Shaping a minibinder against signal peptidase I

How can a small protein cover a patch of aromatic and aliphatic side chains while also satisfying the polar backbone of the strands beside it? That is the problem posed by this site on signal peptidase I from Bacillaceae, the enzyme that removes signal peptides from exported proteins. The binder has 66 residues, arranged as three helices followed by a strand. All structures and changes in binding described here come from computation, not experiment.

Target sequence: MKRKRRLNMLAVGISVITILTYYYTFTFSQVIGQSMSPTIKHEQWIVSNRISYWFNQPKRGDIVVIKHKDQKYVKRIIGLPNETIEIIDQQLYIDDVPYTQRFITNSSSFWTHDIPKTKVPSHSYYVLGDNRIMSNDSRYELGFINKADIIGRAEFIIYPLSDWKVIH

Starting design, the first running best: QEEENKKMLDEIKQKILEANKAKDKEAFIEAMKEFQEFLEGRDYKYFKEFLKFAEENGIQIYKIKQ

Backbone model:
């Protein structure tokens, strides 16, 4: 009886673990709005990877899907945990060192208001939209993003077909 | 022709679903490329049908806001 009960409990445990690991890795979403333009444009469909950060940390320049107050946002990671972020006259400083944003195309939409020196908390990230003028991001009510609220990494644009590409 | 398109789409749907379950990024990319090739020159209804299939099979479909 005890051995059979232990075997049944092991089978239940394996089944629960199996069900939990069957969460789908890739998700599909339509982007509404202009905050990541021209990198990701209004009404494009994207594929996001839910497990990208299970064993790795988000990196600077990653485009991430964020859960905030029952809404989902897509933004680019600019500041990592414990870093100091500042923008003066279009120049990003990270820990007081000039940083070149190579992941951003040069356009008028990239023009960025000065950002006062800001310390990113531990376990949190500072995010900006690529469309700096039109993005509601860490500069405003979105604030610092806890890692737990990063629900995936944006990987591909898949629709319209003319726009299909890997997101960088 | 309509029957052939549905058969092709069904095969691609299963490849995408299986790659997603297996957490196999390379298989998923390959299946998505097959889907892209299938969609070229075909009606938008097949993209909508795929999204409905994905949702019915537990793949998350959502809107992202600004």
């Amino acid at each position: 009886m005890k051995r059979k009960r232990r075997l049944n409990m092991l089978a239940v445990g394996i089944s629960v673990i199996t069900i939990l690991t069957y969460y789908y890795t890739f998700t599909f979403s339509q982007v509404i709005g202009q905050s990541m333009s021209p990198t990701i444009k209004h009404e494009q469909w994207i594929v996001s990877n839910r497990i990208s950060y299970w064993f790795n940390q988000p990196k600077r320049g990653d485009i991430v899907v964020i859960k905030h107050k029952d809404q989902k946002y897509v933004k680019r990671i600019i500041g990592l945990p414990n870093e100091t972020i500042e923008i003066i006259d279009q120049q990003l400083y990270i820990d007081d060192v000039p940083y070149t944003q190579r992941f951003i195309t040069n356009s008028s939409s990239f023009w960025t208001h000065d950002i006062p020196k800001t310390k990113v908390p531990s376990h949190s990230y500072y995010v900006l939209g690529d469309n700096r003028i039109m993005s509601n991001d860490s500069r405003y009510e979105l604030g610092f993003i806890n890692k737990a609220d990063i629900i995936g990494r944006a990987e591909f644009i898949i629709y319209p077909l003319s726009d299909w590409k890997v997101i960088h | 022709q309509e029957e052939e398109n549905k058969k092709m789409l069904d095969e691609i749907k299963q490849k995408i679903l299986e790659a997603n379950k297996a957490k196999d990024k390379e298989a998923f990319i390959e299946a998505m490329k097959e889907f892209q090739e299938f969609l070229e020159g075909r009606d938008y209804k097949y993209f909508k049908e795929f999204l409905k299939f994905a949702e019915e099979n537990g793949i998350q479909i959502y809107k992202i806001k600004q």

1. What happens when binder Lys25 goes to Trp and Ile59 to Asp? Lys25 touches target Phe26 and forms a salt bridge with target Glu155, near the like charge of Arg153. Ile59 lies against target Tyr24 and Phe28. The candidate is predicted to bind more weakly, and its placement is uncertain. Losing the salt bridge or putting a charge among aromatic rings could each be responsible.

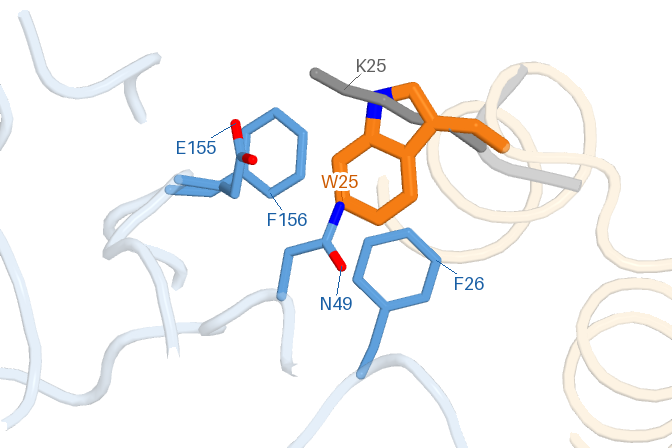
Lys25 to Trp, overlaid on the earlier pose, with the old side chain gray, the new one orange and target Phe26, Asn49, Glu155 and Phe156 blue. Each close-up shows one of several predicted models, with close polar atoms joined by dashes; some don't hold up in repeat predictions, and the text doesn't count them.

2. How does the binder respond to Phe47 to Leu with Phe50 to Val? In its third helix, Phe47 meets target Trp45, Ile158 and Tyr159, and Phe50 meets target Phe28. Predicted binding is weaker. No reliable complex emerges, though the smaller side chains plausibly cover this hydrophobic surface less well.

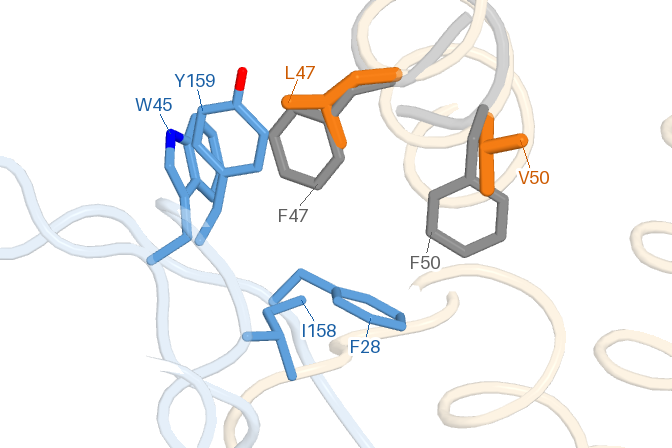
Phe47 to Leu and Phe50 to Val, overlaid on the earlier pose, with target Phe28, Trp45, Ile158 and Tyr159.

3. What follows from Ile59 to Glu and Gln60 to Phe, in the loop before the binder's strand? Ile59 contacts target Tyr24 and Phe28, while Gln60 touches target Thr27 and pairs with the backbone of target Phe28. Predicted binding is far weaker, with no dependable pose. An acid at position 59 is again a suspect, but neither candidate tests it alone.

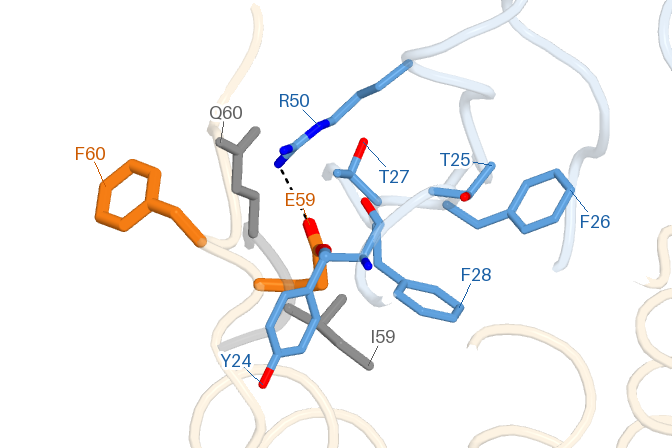
Ile59 to Glu and Gln60 to Phe, with target Tyr24, Thr27, Phe28 and Arg50.

4. What does binder Phe47 to Leu do by itself? The original ring rests against target Trp45, Ile158 and Tyr159. This candidate is predicted to bind far more weakly and cannot be placed with confidence. Leucine probably lacks the breadth to span those residues. The contacts do not explain why the loss is milder when Val50 accompanies it.

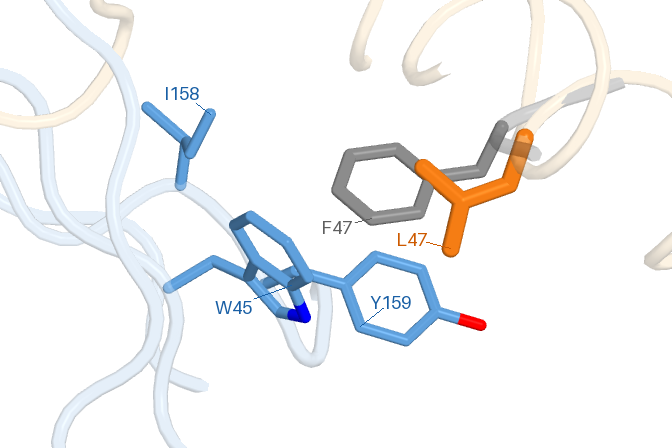
Phe47 to Leu, overlaid on the earlier pose, with target Trp45, Ile158 and Tyr159.

5. How does Gln36 to Tyr fare in the binder's second helix? The glutamine lies against target Trp164. Predicted binding is weaker, and the new contacts are uncertain. A rigid ring may fit beside the tryptophan less readily than a flexible chain.

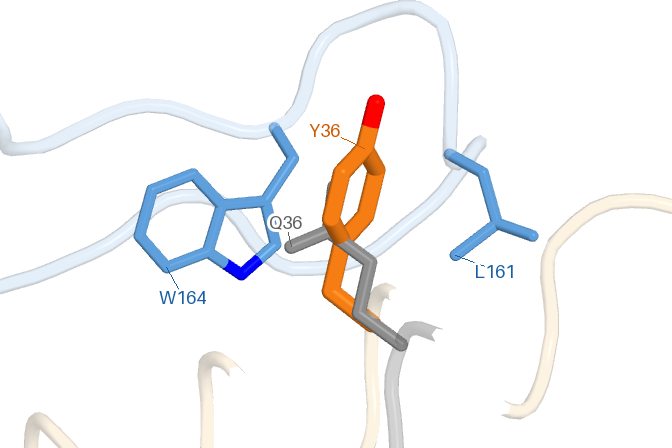
Gln36 to Tyr, with target Leu161 and Trp164.

6. What about Leu17 to Val and Asn20 to Tyr in the binder's first helix? Both original residues touch target Tyr24. Asn20 also touches target Phe26 and hydrogen-bonds to the target backbone at Thr25 and Phe26. The candidate is predicted to bind more weakly. Without a trustworthy pose, valine's shorter reach and the loss of the amide both remain possible causes.

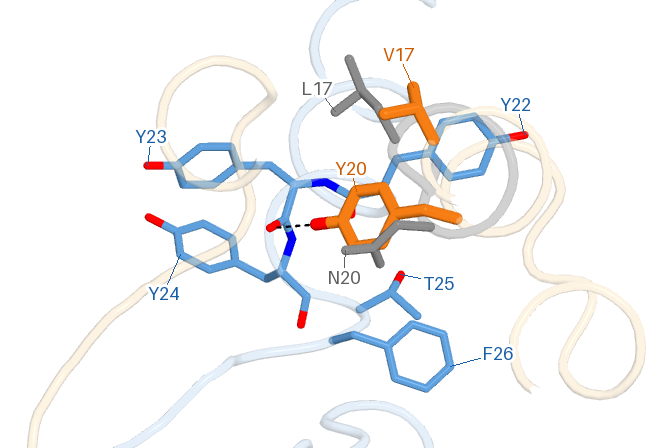
Leu17 to Val and Asn20 to Tyr, with target Tyr22 through Phe26.

7. What is the effect of Gln66 to Ala, at the binder's C terminus? The glutamine touches target Ile32, Gly33 and Ser35, and hydrogen-bonds to that serine. Predicted binding is far stronger, and this becomes the running best. Ala66 nestles against target Gly33, Ser35 and Met36, and its backbone bonds to Ser35 and the backbone of target Ile32. Binder Lys65 gains contact with target Gln71 and Tyr73, plus backbone pairing with target Val74. The small side chain seems to let the end of the chain settle closer.

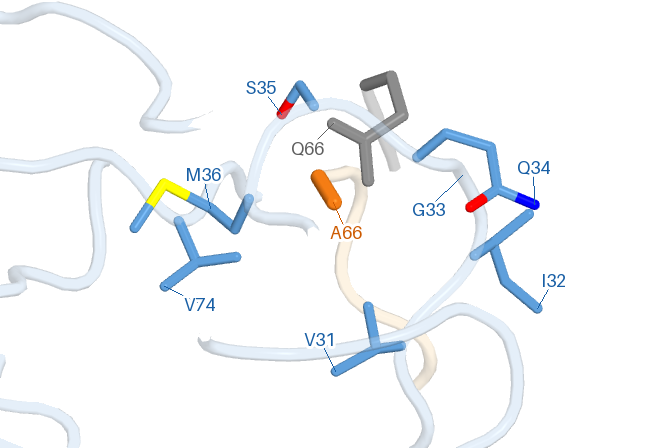
Gln66 to Ala, with target Val31 through Met36 and Val74.

8. With Ala66 carried forward, what does binder Phe50 to Ile do? The ring contacts target Phe28. Predicted binding is far weaker. Ile50 keeps no consistent contact with the target, suggesting that a shorter, branched side chain cannot cross the gap.

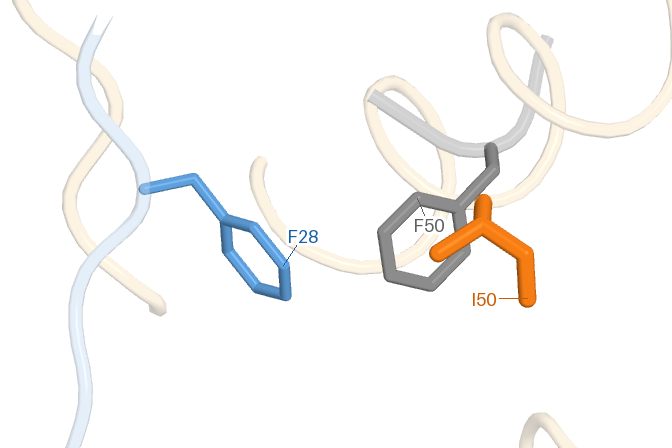
Phe50 to Ile, with target Phe28.

9. What if binder Gln60 goes to Pro and Ala66 returns to Gln? Gln60 touches target Thr27 and Arg50 and pairs with the backbone of target Phe28, while Ala66 bonds to target Ile32 and Ser35. The candidate is predicted to bind far more weakly. The binder sits differently, and neither new residue holds a steady contact. Proline has no backbone NH for strand pairing, and Gln66 undoes a favorable mutation, so both may contribute.

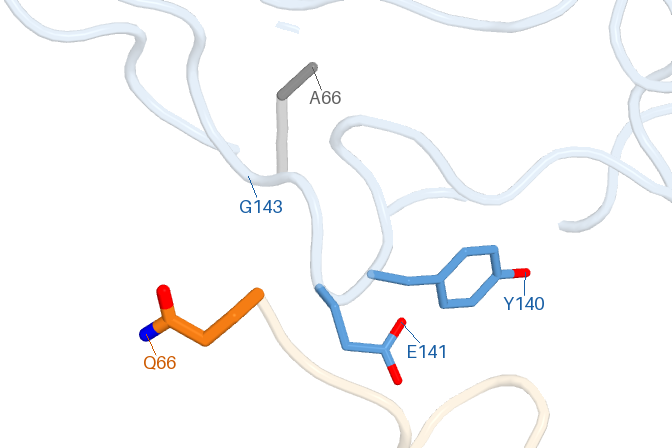
Ala66 to Gln, with the old binder overlaid on the new pose and target Tyr140, Glu141 and Gly143.

10. How do Lys63 to Leu and Lys65 to Ser affect the binder? In its strand, Lys63 leans on target Ile32. Lys65 touches target Gln71 and Tyr73 and pairs with the target backbone at Lys72 and Val74. Predicted binding is far weaker. In an altered pose, Leu63 only grazes target Glu141, and Ser65 touches target Met134 and bonds to its backbone. The long lysine chains may help seat the strand, but their roles are not separated here.

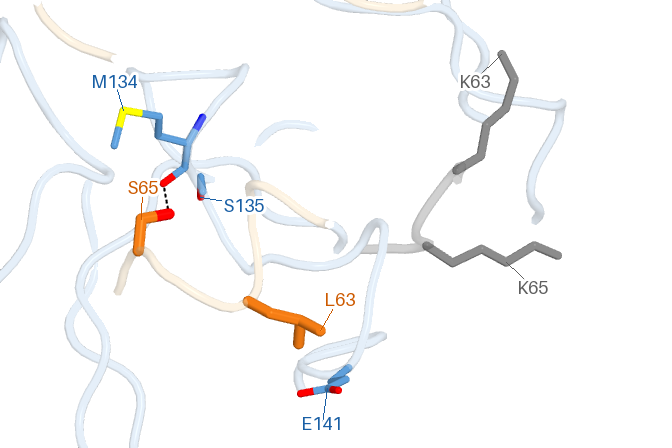
Lys63 to Leu and Lys65 to Ser, with the old binder overlaid on the new pose and target Met134, Ser135 and Glu141.

11. What comes of binder Lys63 to Tyr alone? The lysine's partner is target Ile32. The candidate is predicted to bind far more weakly. The binder shifts, leaving Tyr63 without a lasting partner. As with leucine, lost charge or flexibility might matter, although the modest original contact does not explain so large an effect.

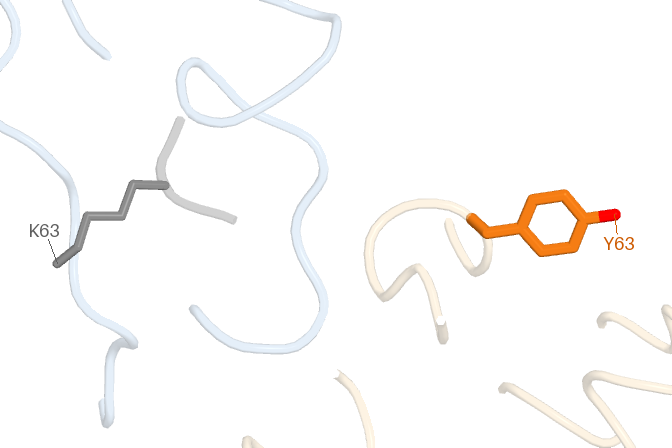
Lys63 to Tyr, with the old binder overlaid on the new pose and no target residue near enough to draw.

12. How does binder Gly58 to Phe turn out? This loop glycine only brushes target Tyr24. Predicted binding is far weaker, and no convincing complex results. Glycine allows backbone angles that strain other residues, so the turn out of the third helix may need it, or there may be no room for a ring.

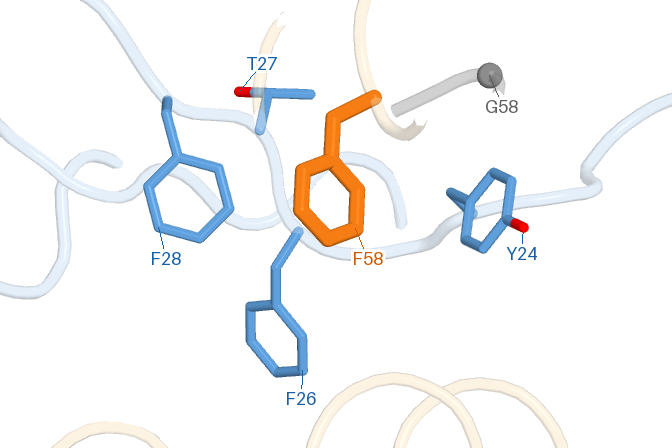
Gly58 to Phe, overlaid on the earlier pose, with target Tyr24, Phe26, Thr27 and Phe28.

13. What does binder Ile59 to Tyr change? The isoleucine touches target Tyr24 and Phe28. The candidate is predicted to bind far more weakly. Tyr59 keeps only the phenylalanine contact. Binder Glu40 and Ala54 reach target Leu161 and Phe28 respectively, but binder Asn20 loses its hold on target Phe26, and binder Lys21 leaves target Tyr24. The larger side chain appears to lever the first helix away. Together with the acidic variants, this suggests a compact, nonpolar position.

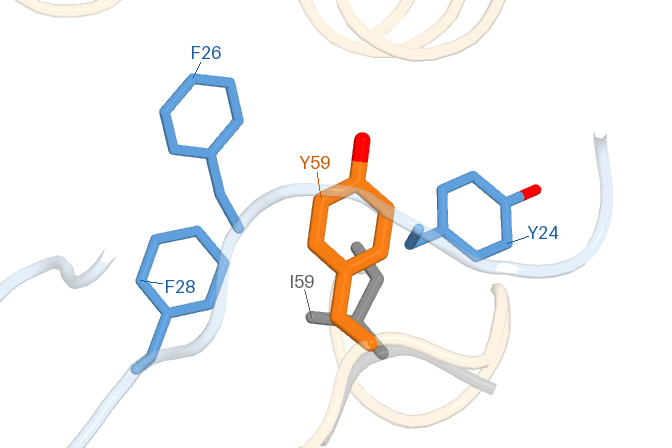
Ile59 to Tyr, with target Tyr24, Phe26 and Phe28.

14. What results from Ile61 to Val, at the start of the binder's strand? Ile61 sits against target Phe28 and Trp45. The candidate is predicted to bind more tightly and becomes the running best. Val61 retains the tryptophan contact, and binder Leu51 now reaches target Phe28. Trimming one carbon may let the third helix close in.

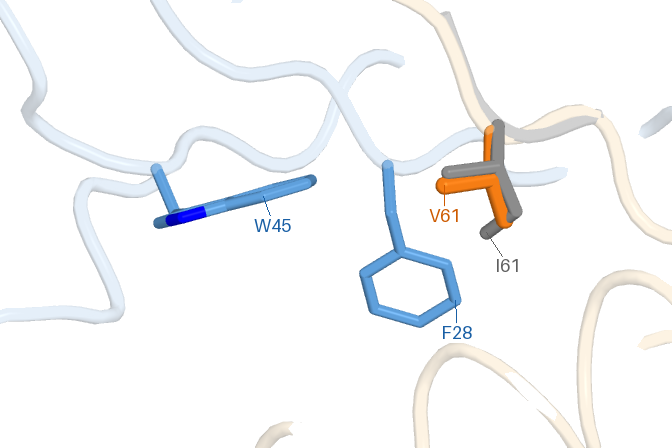
Ile61 to Val, with target Phe28 and Trp45.

15. With Val61 and Ala66 in place, how does binder Asn20 to Trp fare? The asparagine touches target Phe26 and hydrogen-bonds to its backbone. Predicted binding is far weaker. Trp20 keeps the contact but loses the bond. Binder Lys23 leaves target Ile51, and binder Lys25 approaches the like charge of target Arg153, although binder Ala54 and Val61 gain target Phe28. As the earlier tyrosine also suggests, a small amide probably suits this exposed backbone better than a ring.

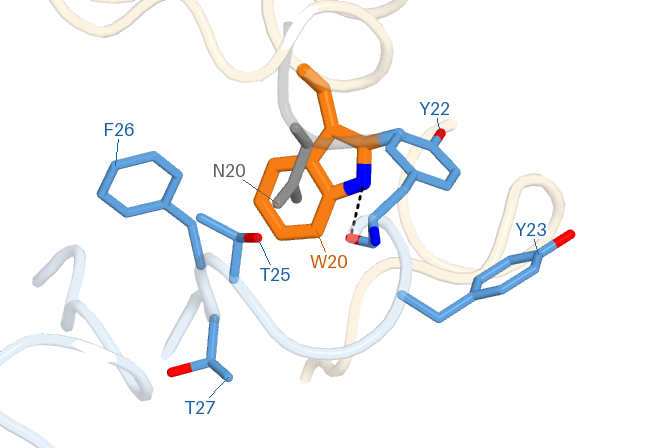
Asn20 to Trp, with target Tyr22, Tyr23, Thr25, Phe26 and Thr27.

16. What happens with binder Gln36 to Lys and Tyr44 to Pro? Gln36 contacts target Trp164, and Tyr44, early in the third helix, contacts target Tyr159. Predicted binding is stronger, and both mutations join the running best. Lys36 still lies against the tryptophan, while Pro44 hardly reaches the tyrosine. A lysine can interact favorably with an aromatic face, and proline can steady the start of a helix. Neither can be credited alone, and the contacts show no clear gain.

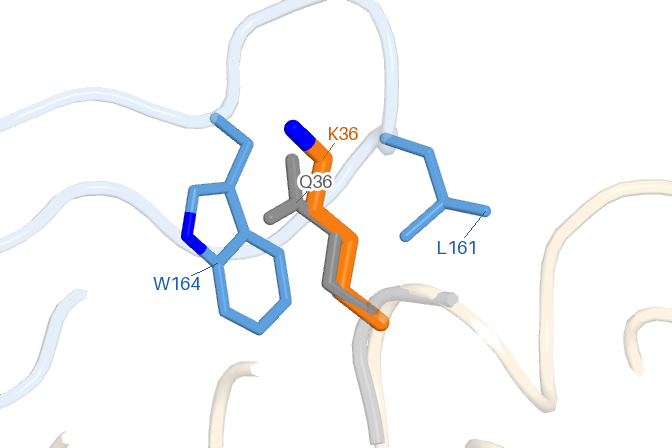
Gln36 to Lys, with target Leu161 and Trp164.

17. How does the binder take Gln60 to Glu with Ala66 to His? Gln60 touches target Thr27 and pairs with target Phe28. Ala66 fits against target Gly33, Ser35 and Met36, its backbone bonding to target Ile32, Ser35 and Lys75. Predicted binding is weaker. Glu60 adds a salt bridge to target Arg50, and His66 reaches target Val31 and Val74. However, the Lys75 bond disappears, binder Ile64 loses target Val31, and binder Lys65 loses target Gln71 and Tyr73. Histidine may crowd its neighbors out, though its effect is not isolated.

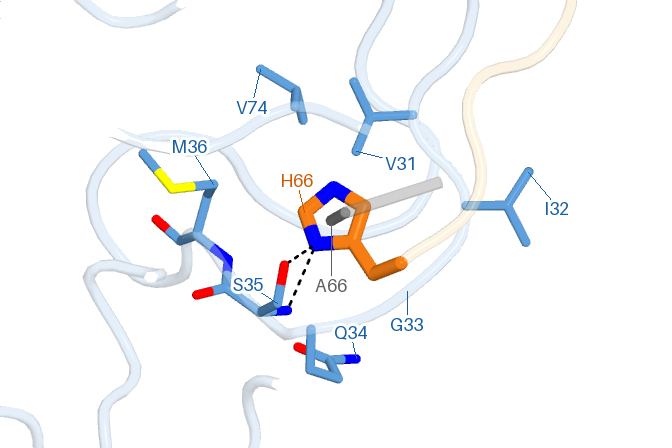
Ala66 to His, with target Val31 through Met36 and Val74.

18. What does binder Lys36 to Trp do? The lysine rests on target Trp164. The candidate is predicted to bind far more weakly. Trp36 keeps that contact, touches target Leu161 and bonds to its backbone, but binder Met32 loses target Trp164. The ring may displace useful packing, consistent with the earlier result for tyrosine here.

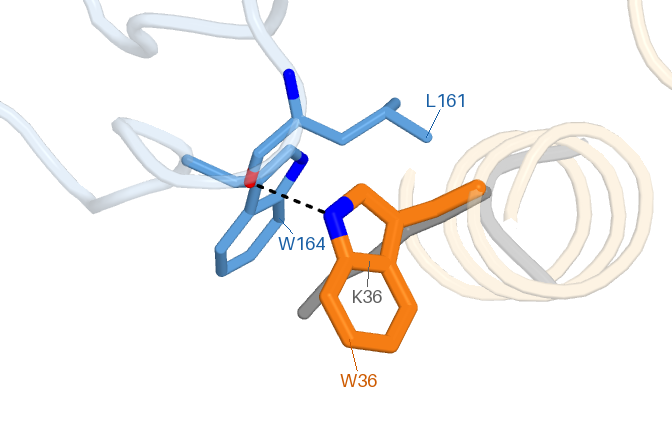
Lys36 to Trp, with target Leu161 and Trp164.

The best design overall is candidate 16, which carries Gln36 to Lys, Tyr44 to Pro, Ile61 to Val and Gln66 to Ala. It is predicted to bind far more tightly than the start, and its interface is modelled with confidence.

Final sequence: QEEENKKMLDEIKQKILEANKAKDKEAFIEAMKEFKEFLEGRDPKYFKEFLKFAEENGIQVYKIKA

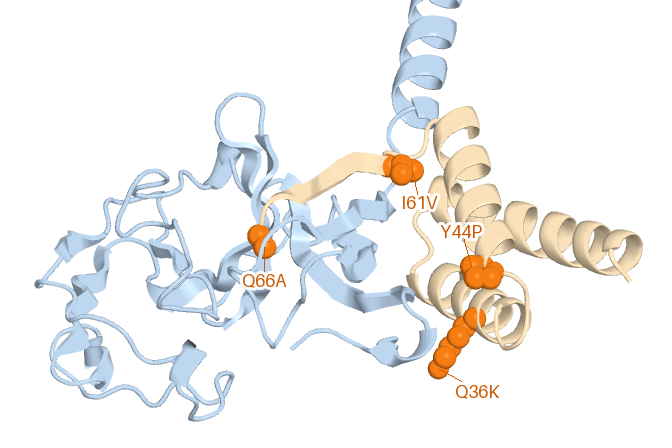
The whole final complex, with the target pale blue, the binder pale orange and side chains that differ from the start as orange spheres.

The predictions favor a binder whose backbone, from position 60 to 66, pairs with target Phe28, Gln30 and Ile32 on one side and target Lys72 and Val74 on the other. This stretch does best with valine at 61, lysine at 63 and a small alanine at 66. Binder Tyr62, Ile64 and Lys65 also make extensive modelled contacts, though none is varied alone.

Over the hydrophobic patch, the predictions favor broad phenylalanine rings at binder positions 47 and 50, glycine at 58 and a compact isoleucine at 59. They also favor an amide at 20 that bonds to the target backbone, and a flexible chain at 36 beside target Trp164, best seen as lysine together with proline at 44.

They weigh against aromatic rings at binder positions 20, 36, 58, 59 and 63, smaller side chains at 47 and 50, and bulk at 66. Acids at 59 and proline at 60 also look unfavorable, though only paired mutations test them. Throughout, added contacts tend to bring no predicted benefit when neighboring residues lose theirs.